# Designing an antibody against a Mesorhizobium DUF1127 protein

The target, a DUF1127 domain-containing protein from an unclassified Mesorhizobium: MLAIVREEQPAAPLRHERNPVMFDNLVSRARASMAKRRHYNRLIAEIENLSSRDLADLRADRSEMLYQIHKQIYG

The starting antibody Fv, numbered sequentially along each chain: VH: EVQLQESGPGLAKPSQTLSLTCSVTGSSVTSKYWNWIRKFPGNKLEYMGYIDDDGSTSYNPSLKSQISITRDTSKNHYYLQLNSVTTEDTATYYCARGLGLSLPQNVWGTGTTVTVSS VL: DIVLTQSPASLPVSLGQRATISCRASKSSEEISELSMHWYQQKPGQPPKPLIYLAMFLDSGVPARFSGSGSGTDFTLNIHPVEEEDAATYYCQHSYDNSFTFGGGTKLEIK

Backbone model:
Amino acid sequence: MLAIVREEQPAAPLRHERNPVMFDNLVSRARASMAKRRHYNRLIAEIENLSSRDLADLRADRSEMLYQIHKQIYG
Amino acid sequence: EVQLQESGPGLAKPSQTLSLTCSVTGSSVTSKYWNWIRKFPGNKLEYMGYIDDDGSTSYNPSLKSQISITRDTSKNHYYLQLNSVTTEDTATYYCARGLGLSLPQNVWGTGTTVTVSS
Amino acid sequence: DIVLTQSPASLPVSLGQRATISCRASKSSEEISELSMHWYQQKPGQPPKPLIYLAMFLDSGVPARFSGSGSGTDFTLNIHPVEEEDAATYYCQHSYDNSFTFGGGTKLEIK
Repeated sequence: MLAIVREEQPAAPLRHERNPVMFDNLVSRARASMAKRRHYNRLIAEIENLSSRDLADLRADRSEMLYQIHKQIYG
Repeated sequence: EVQLQESGPGLAKPSQTLSLTCSVTGSSVTSKYWNWIRKFPGNKLEYMGYIDDDGSTSYNPSLKSQISITRDTSKNHYYLQLNSVTTEDTATYYCARGLGLSLPQNVWGTGTTVTVSS
Repeated sequence: DIVLTQSPASLPVSLGQRATISCRASKSSEEISELSMHWYQQKPGQPPKPLIYLAMFLDSGVPARFSGSGSGTDFTLNIHPVEEEDAATYYCQHSYDNSFTFGGGTKLEIK
């Protein structure tokens, strides 16, 4: 289950002179995590900007959506 | 109530440019996301692209050399052009409105079928 | 760039039974957002209709017998109990990089 969104940690420290492939893997994973966080932030912003008419068109409840998304991210 | 309706030629010949119109009522094409989607005879759906509230476009990379989406804000229409069509472009074409790039297309037109053949 | 593989392509089911439709994404869970997965129902002669959005939320007009779940690259649509009106083709859809991708579709047939 990929429900965990956490505070950013820096990419693995460069203080160890490791195999370049290992360093590239850590950088690649850090970029993927930041991309996922940006997507969640865009989703939340889009939901918060929906008008009452927009929500009615989706047949949706803003507070329920934000609550469930928060639980999925931090939960 | 937001409504969308496609119109187009029904038939096209290979190598021609296909031009379709989506007529929009109940909402302005200068707000939200205005999409084109097509369904092939085998029932596969393909997302083609959108034009947003600013008039900026984003296209499916597989169509980028052929596709153009534009709008006419005074008529409240938006358009699909697809250049150099082949028989593989035979499909039912839908216009649809989305409320966000992370959200589904929630209002669709009824679709217009285009057959590309000699 | 993302491919969505739906299974099965055709799903015959008896009234009152459970239908389970699978959608698998080609990218790893770290590169996609589970919350941008949507499900549509399409009946002949009609445009697709949203059923479930953001993997889990039902459209308020959609019966509670429909549910969606999933994480990582694996998502499911469940219909229980199946009713006559549920005969349709079902599509998953994912939003990625300012574009959308549809799955290949699953045709639900009532036996």

The site is mostly helical. Initially, heavy CDR-H3 meets the target from Arg42 to Leu58, while the light chain touches Lys36, His39, the loop residue Arg59 and the helix around Met65. Nothing was measured in a lab: structures and outcomes alike are computer predictions.

## CDR-H3 and the light-chain surface

What happens on changing heavy serine 102 to tyrosine and light aspartate 59 to alanine?

Result: The design ranks higher and becomes the best so far. Serine packed against target Leu43 and hydrogen-bonded to Glu46. The larger tyrosine covers His39, Arg42, Leu43 and Glu46, trading that side-chain bond for one to Arg42. Light Ala59 rests against target Arg59, which aspartate only grazed. Either substitution could be responsible.

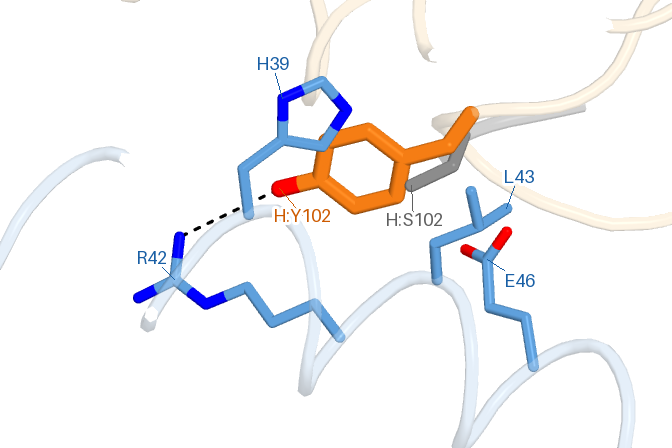
Heavy serine 102 to tyrosine by target His39, Arg42, Leu43 and Glu46, with the old side chain gray, the new orange and the target blue. The close-ups each come from a single predicted structure, whose polar contacts are dashed; some don't hold up in repeat predictions, and the text doesn't count them.

What about light tyrosine 53 to glutamate, in the framework?

Result: Predicted affinity is lower. Tyrosine lay against target Leu58 and hydrogen-bonded to its backbone, while glutamate hardly reaches it. A charge probably suits this hydrophobic spot poorly.

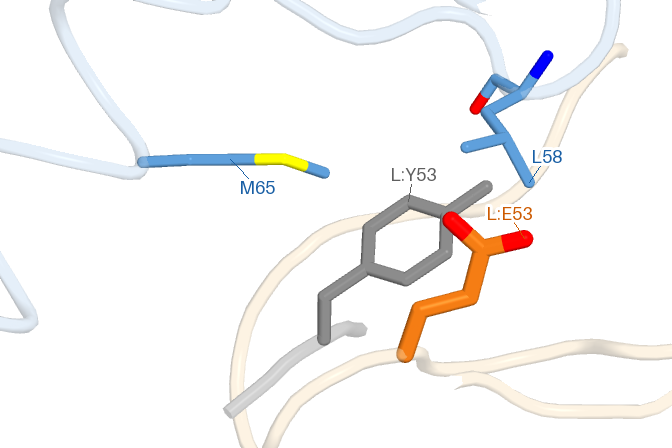
Light tyrosine 53 to glutamate near target Leu58 and Met65.

How does light tyrosine 96 to glycine, in CDR-L3, fare?

Result: The rank barely moves. The ring's contact with target His39 disappears, so it seems dispensable.

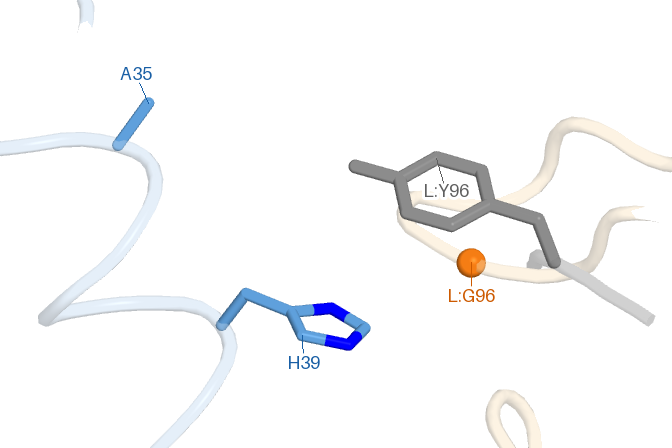
Light tyrosine 96 to glycine near target Ala35 and His39.

What follows from light leucine 35 to tyrosine with light alanine 59 to tyrosine?

Result: Predicted binding is about the same. Light Tyr35 gives up target Ile69 and Gln72 for His39 and a hydrogen bond to the Tyr40 backbone. Light Tyr59 contacts target Leu58 instead of Arg59, and heavy Arg97 loses its salt bridge to target Asp57. Gains and losses may cancel.

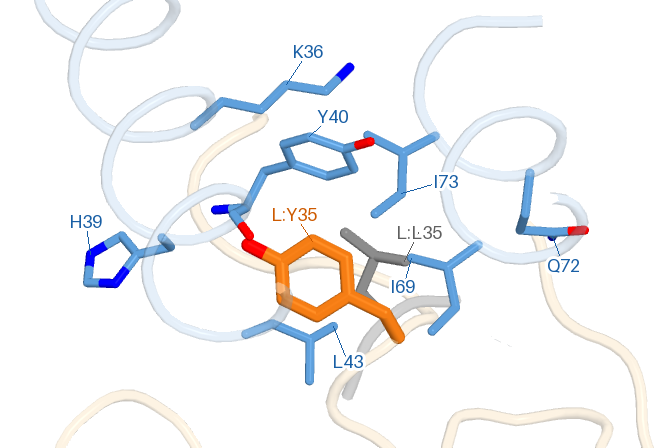
Light leucine 35 to tyrosine among target His39, Tyr40, Leu43 and Ile73.

And light tyrosine 53 to tryptophan?

Result: It ranks level with the best design so far. Tryptophan loses the backbone hydrogen bond but covers target Leu58 and Met65, suggesting that aromatic packing can suffice here.

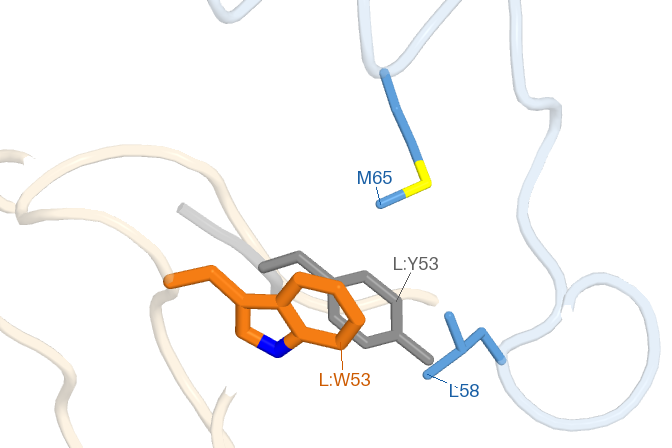
Light tyrosine 53 to tryptophan near target Leu58 and Met65.

## CDR-L1 and CDR-L2

What does light leucine 35 to phenylalanine do?

Result: Predicted affinity holds steady. The ring keeps target Leu43, Ile69 and Gln72 and swaps Ile73 for Tyr40. This largely hydrophobic patch apparently accepts either shape.

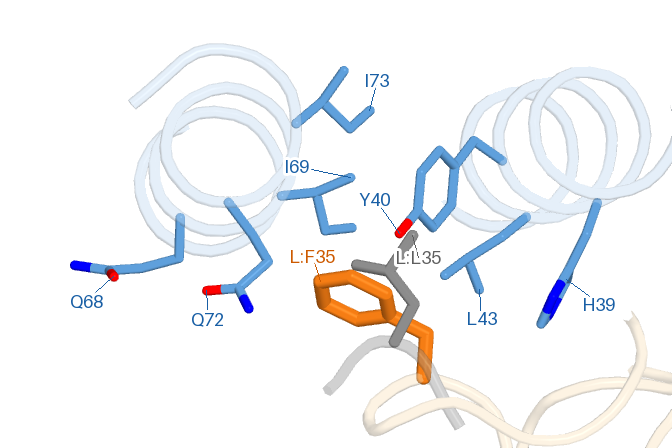
Light leucine 35 to phenylalanine among target Tyr40, Leu43, Ile69 and Gln72.

How about light methionine 37 to alanine?

Result: The substitution is predicted to improve binding and is kept. Neither residue holds a target contact, but light Met56 now meets target Gln68 and light Phe57 reaches Ile69. The smaller side chain may let neighboring loops settle differently.

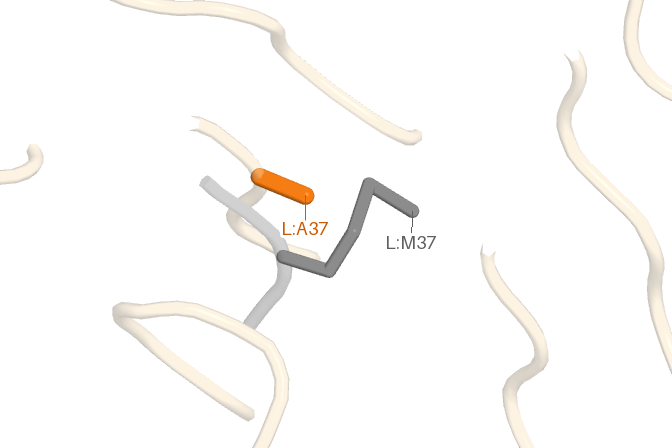
Light methionine 37 to alanine, with no target residue close enough to draw.

What comes of light serine 60 to valine with light phenylalanine 100 to tyrosine?

Result: The design is superior by the score, and both substitutions carry forward. Valine packs against target Arg59, which serine only brushed. Light Leu58 joins it, and light Ala59 gains a backbone hydrogen bond to the same arginine. Position 100 has no steady target contact either way, though an indirect contribution remains possible.

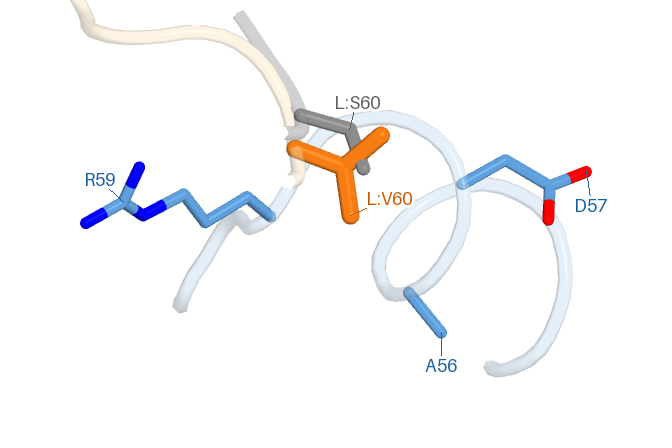
Light serine 60 to valine near target Ala56, Asp57 and Arg59.

## Between target His39 and Gln72

What if we change heavy tyrosine 102 to histidine and light leucine 58 to phenylalanine?

Result: The design is less likely to bind, by the model. Histidine retains tyrosine's contacts and adds hydrogen bonds to target His39 and Glu46. Phenylalanine, however, largely loses leucine's hold on target Arg59, and light Gly70 loses its backbone bond to target Gln72. These losses are plausible causes, though neither substitution is tested alone.

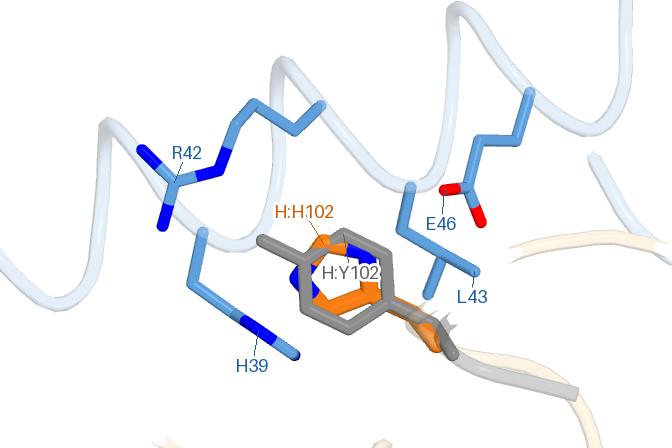
Heavy tyrosine 102 to histidine by target His39, Arg42, Leu43 and Glu46.

What is the effect of light phenylalanine 57 to tryptophan?

Result: It ranks lower. The bigger ring keeps target Met65 and Gln68 but trades Ile69 for Glu64. Light Leu58 and Gly70 also lose their contacts with target Arg59 and Gln72, so the bulk may displace nearby loops.

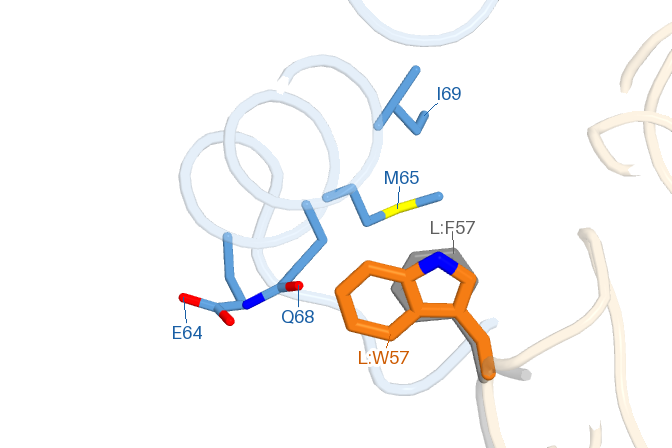
Light phenylalanine 57 to tryptophan near target Glu64, Met65, Gln68 and Ile69.

How does heavy tyrosine 102 to threonine compare?

Result: Predicted affinity is essentially unchanged. Threonine touches the same target residues and adds a side-chain hydrogen bond to Glu46. A ring appears unnecessary here.

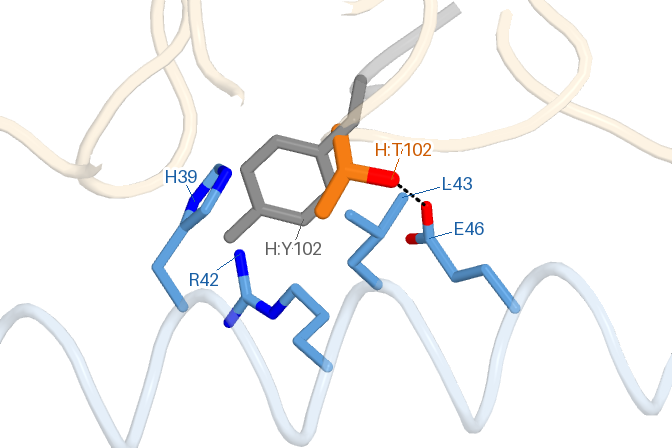
Heavy tyrosine 102 to threonine by target His39, Arg42, Leu43 and Glu46.

What about light leucine 58 to aspartate with light valine 60 to phenylalanine?

Result: Predicted affinity is far lower. Phenylalanine still meets target Arg59, but aspartate loses leucine's contact there and forms no salt bridge. Light Tyr53 also lets go of target Leu58. The arginine may be serving as a packing surface more than as a charge partner.

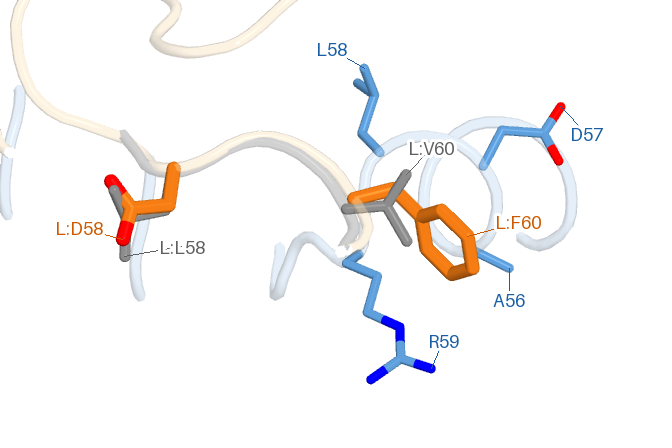
Light valine 60 to phenylalanine and leucine 58 to aspartate near target Asp57, Leu58 and Arg59.

## CDR-L1 and the heavy-chain loops

What happens with heavy asparagine 106 to methionine and light serine 36 to asparagine?

Result: The design ranks about the same. Heavy Asn106 skimmed target Asp57; methionine packs against Leu58, perhaps offsetting the loss of heavy Arg97's salt bridge to Asp57. Light position 36 only grazes target His39 either way.

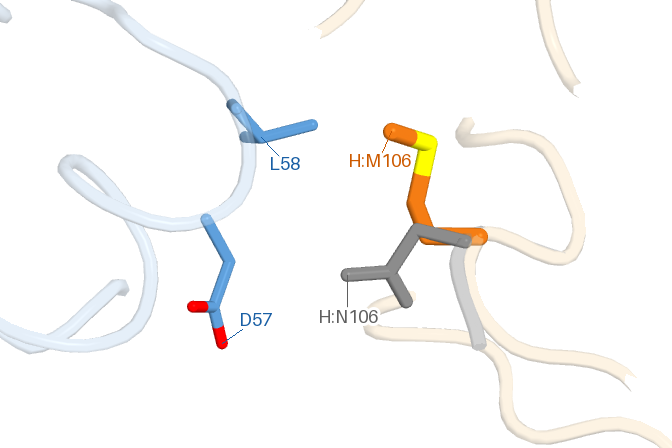
Heavy asparagine 106 to methionine near target Asp57 and Leu58.

And light glutamate 31 to leucine with light isoleucine 32 to leucine?

Result: The model sees little difference. Position 31 stays marginal, while position 32 loses its packing on target Lys36, His39, Tyr40 and Ile73 and its backbone bond to His39. The contacts do not explain why this costs so little.

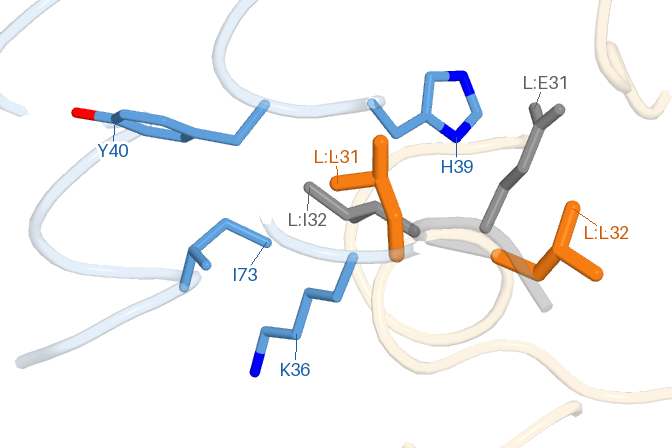
Light isoleucine 32 to leucine and glutamate 31 to leucine near target Lys36, His39, Tyr40 and Ile73.

How do light glutamate 30 to tryptophan and light alanine 59 to tryptophan fare?

Result: The pair is predicted to impair binding severely. Light Trp30 covers target Ala32 and Ala35, which glutamate scarcely touched. Light Trp59 packs against target Leu58, but light positions 58, 59 and 62 all lose their hold on target Arg59, possibly outweighing the new packing.

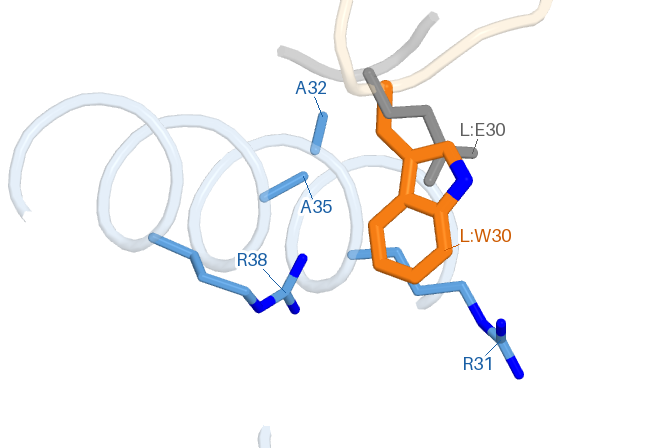
Light glutamate 30 to tryptophan near target Ala32 and Ala35.

What follows from heavy glycine 100 to proline with heavy tyrosine 102 to aspartate?

Result: The design is far inferior by the score. Proline adds packing on target Glu46 and Leu50. Aspartate forms a salt bridge with Arg42 but loses His39 and sits close to the like-charged Glu46. Several light-chain contacts with target Arg59 also vanish. Charge repulsion, a stiffened loop or both could be responsible.

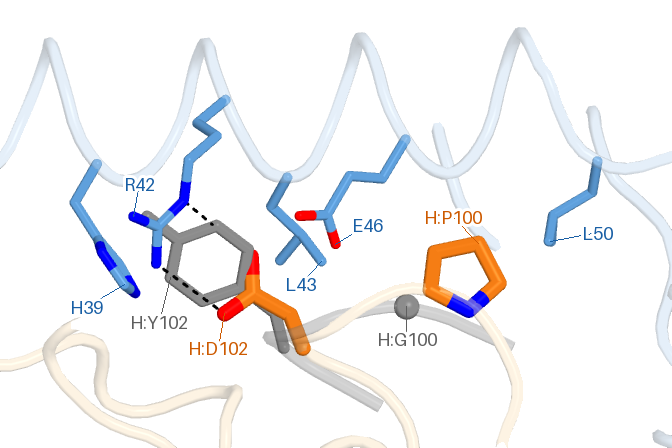
Heavy tyrosine 102 to aspartate and glycine 100 to proline near target Arg42, Glu46 and Leu50.

What about heavy glycine 26 to proline with heavy tyrosine 102 to tryptophan?

Result: Predicted binding stays level. Proline drops a faint contact with target Arg53. Tryptophan loses Arg42 but keeps His39, Leu43 and Glu46, so there seems to be room for it.

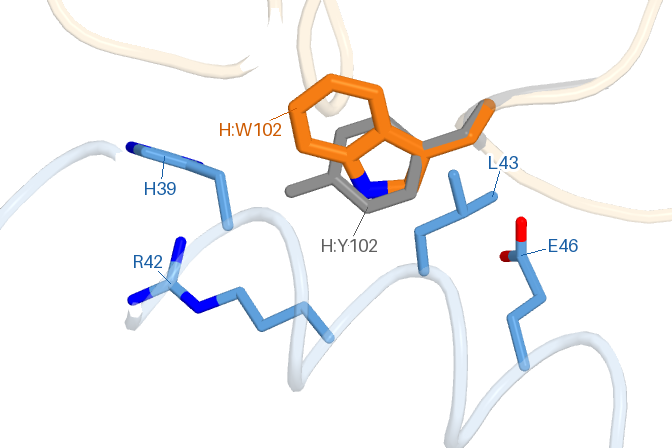
Heavy tyrosine 102 to tryptophan by target His39, Arg42, Leu43 and Glu46.

What does heavy leucine 101 to isoleucine do alongside heavy tyrosine 102 to threonine?

Result: The rank is much the same. Isoleucine adds packing on target Arg42, and threonine again hydrogen-bonds to Glu46. Both positions keep their backbone bonds to Glu46, which may matter more than these additions.

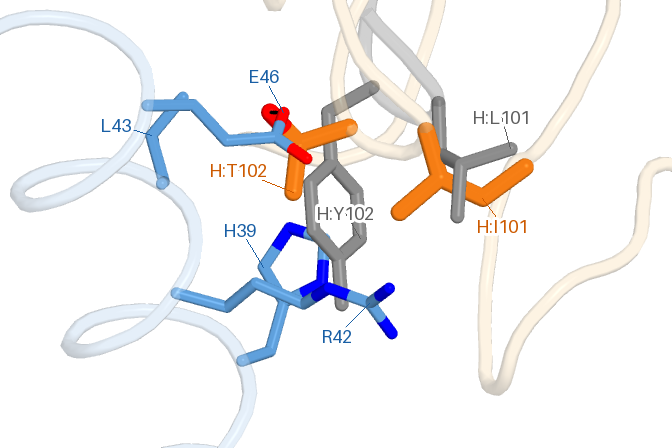
Heavy tyrosine 102 to threonine and leucine 101 to isoleucine near target Arg42 and Glu46.

## What this target wants

The best design overall: VH: EVQLQESGPGLAKPSQTLSLTCSVTGSSVTSKYWNWIRKFPGNKLEYMGYIDDDGSTSYNPSLKSQISITRDTSKNHYYLQLNSVTTEDTATYYCARGLGLYLPQNVWGTGTTVTVSS VL: DIVLTQSPASLPVSLGQRATISCRASKSSEEISELSAHWYQQKPGQPPKPLIYLAMFLAVGVPARFSGSGSGTDFTLNIHPVEEEDAATYYCQHSYDNSYTFGGGTKLEIK

It carries heavy Tyr102 and light Ala37, Ala59, Val60 and Tyr100. It ranks far higher than the start, with a moderately confident predicted interface.

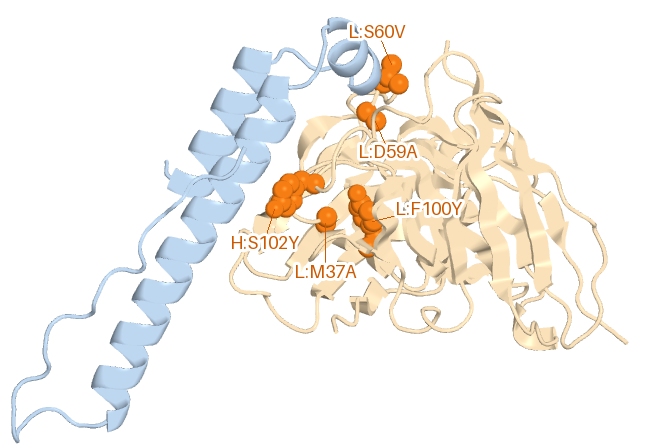
The final complex, with the target pale blue, the binder pale orange and the changed side chains as orange spheres.

The predictions favor a light CDR-L2 fitted closely around target Arg59, using Leu58, Ala59 and Val60. They also favor an aromatic residue at light 53 against target Leu58, phenylalanine at light 57 against target Met65, Gln68 and Ile69, and a small residue at light 37. Light 35 accepts leucine or phenylalanine.

In the heavy chain, positions 101 and 102 bond through their backbone to target Glu46, and 102 accommodates uncharged side chains from threonine to tryptophan. Heavy Leu99 and Leu103 supply hydrophobic packing, and heavy Lys32 and Arg97 pair with target Asp54 and Asp57, though none of these is varied.

The predictions argue against glutamate at light 53 and tryptophan at light 57. Aspartate at heavy 102, replacing light Leu58 and tryptophan at light 59 are also suspect, although each is tested only in a pair. Extra contacts alone do not reliably raise predicted affinity, especially when the hold on target Arg59 loosens.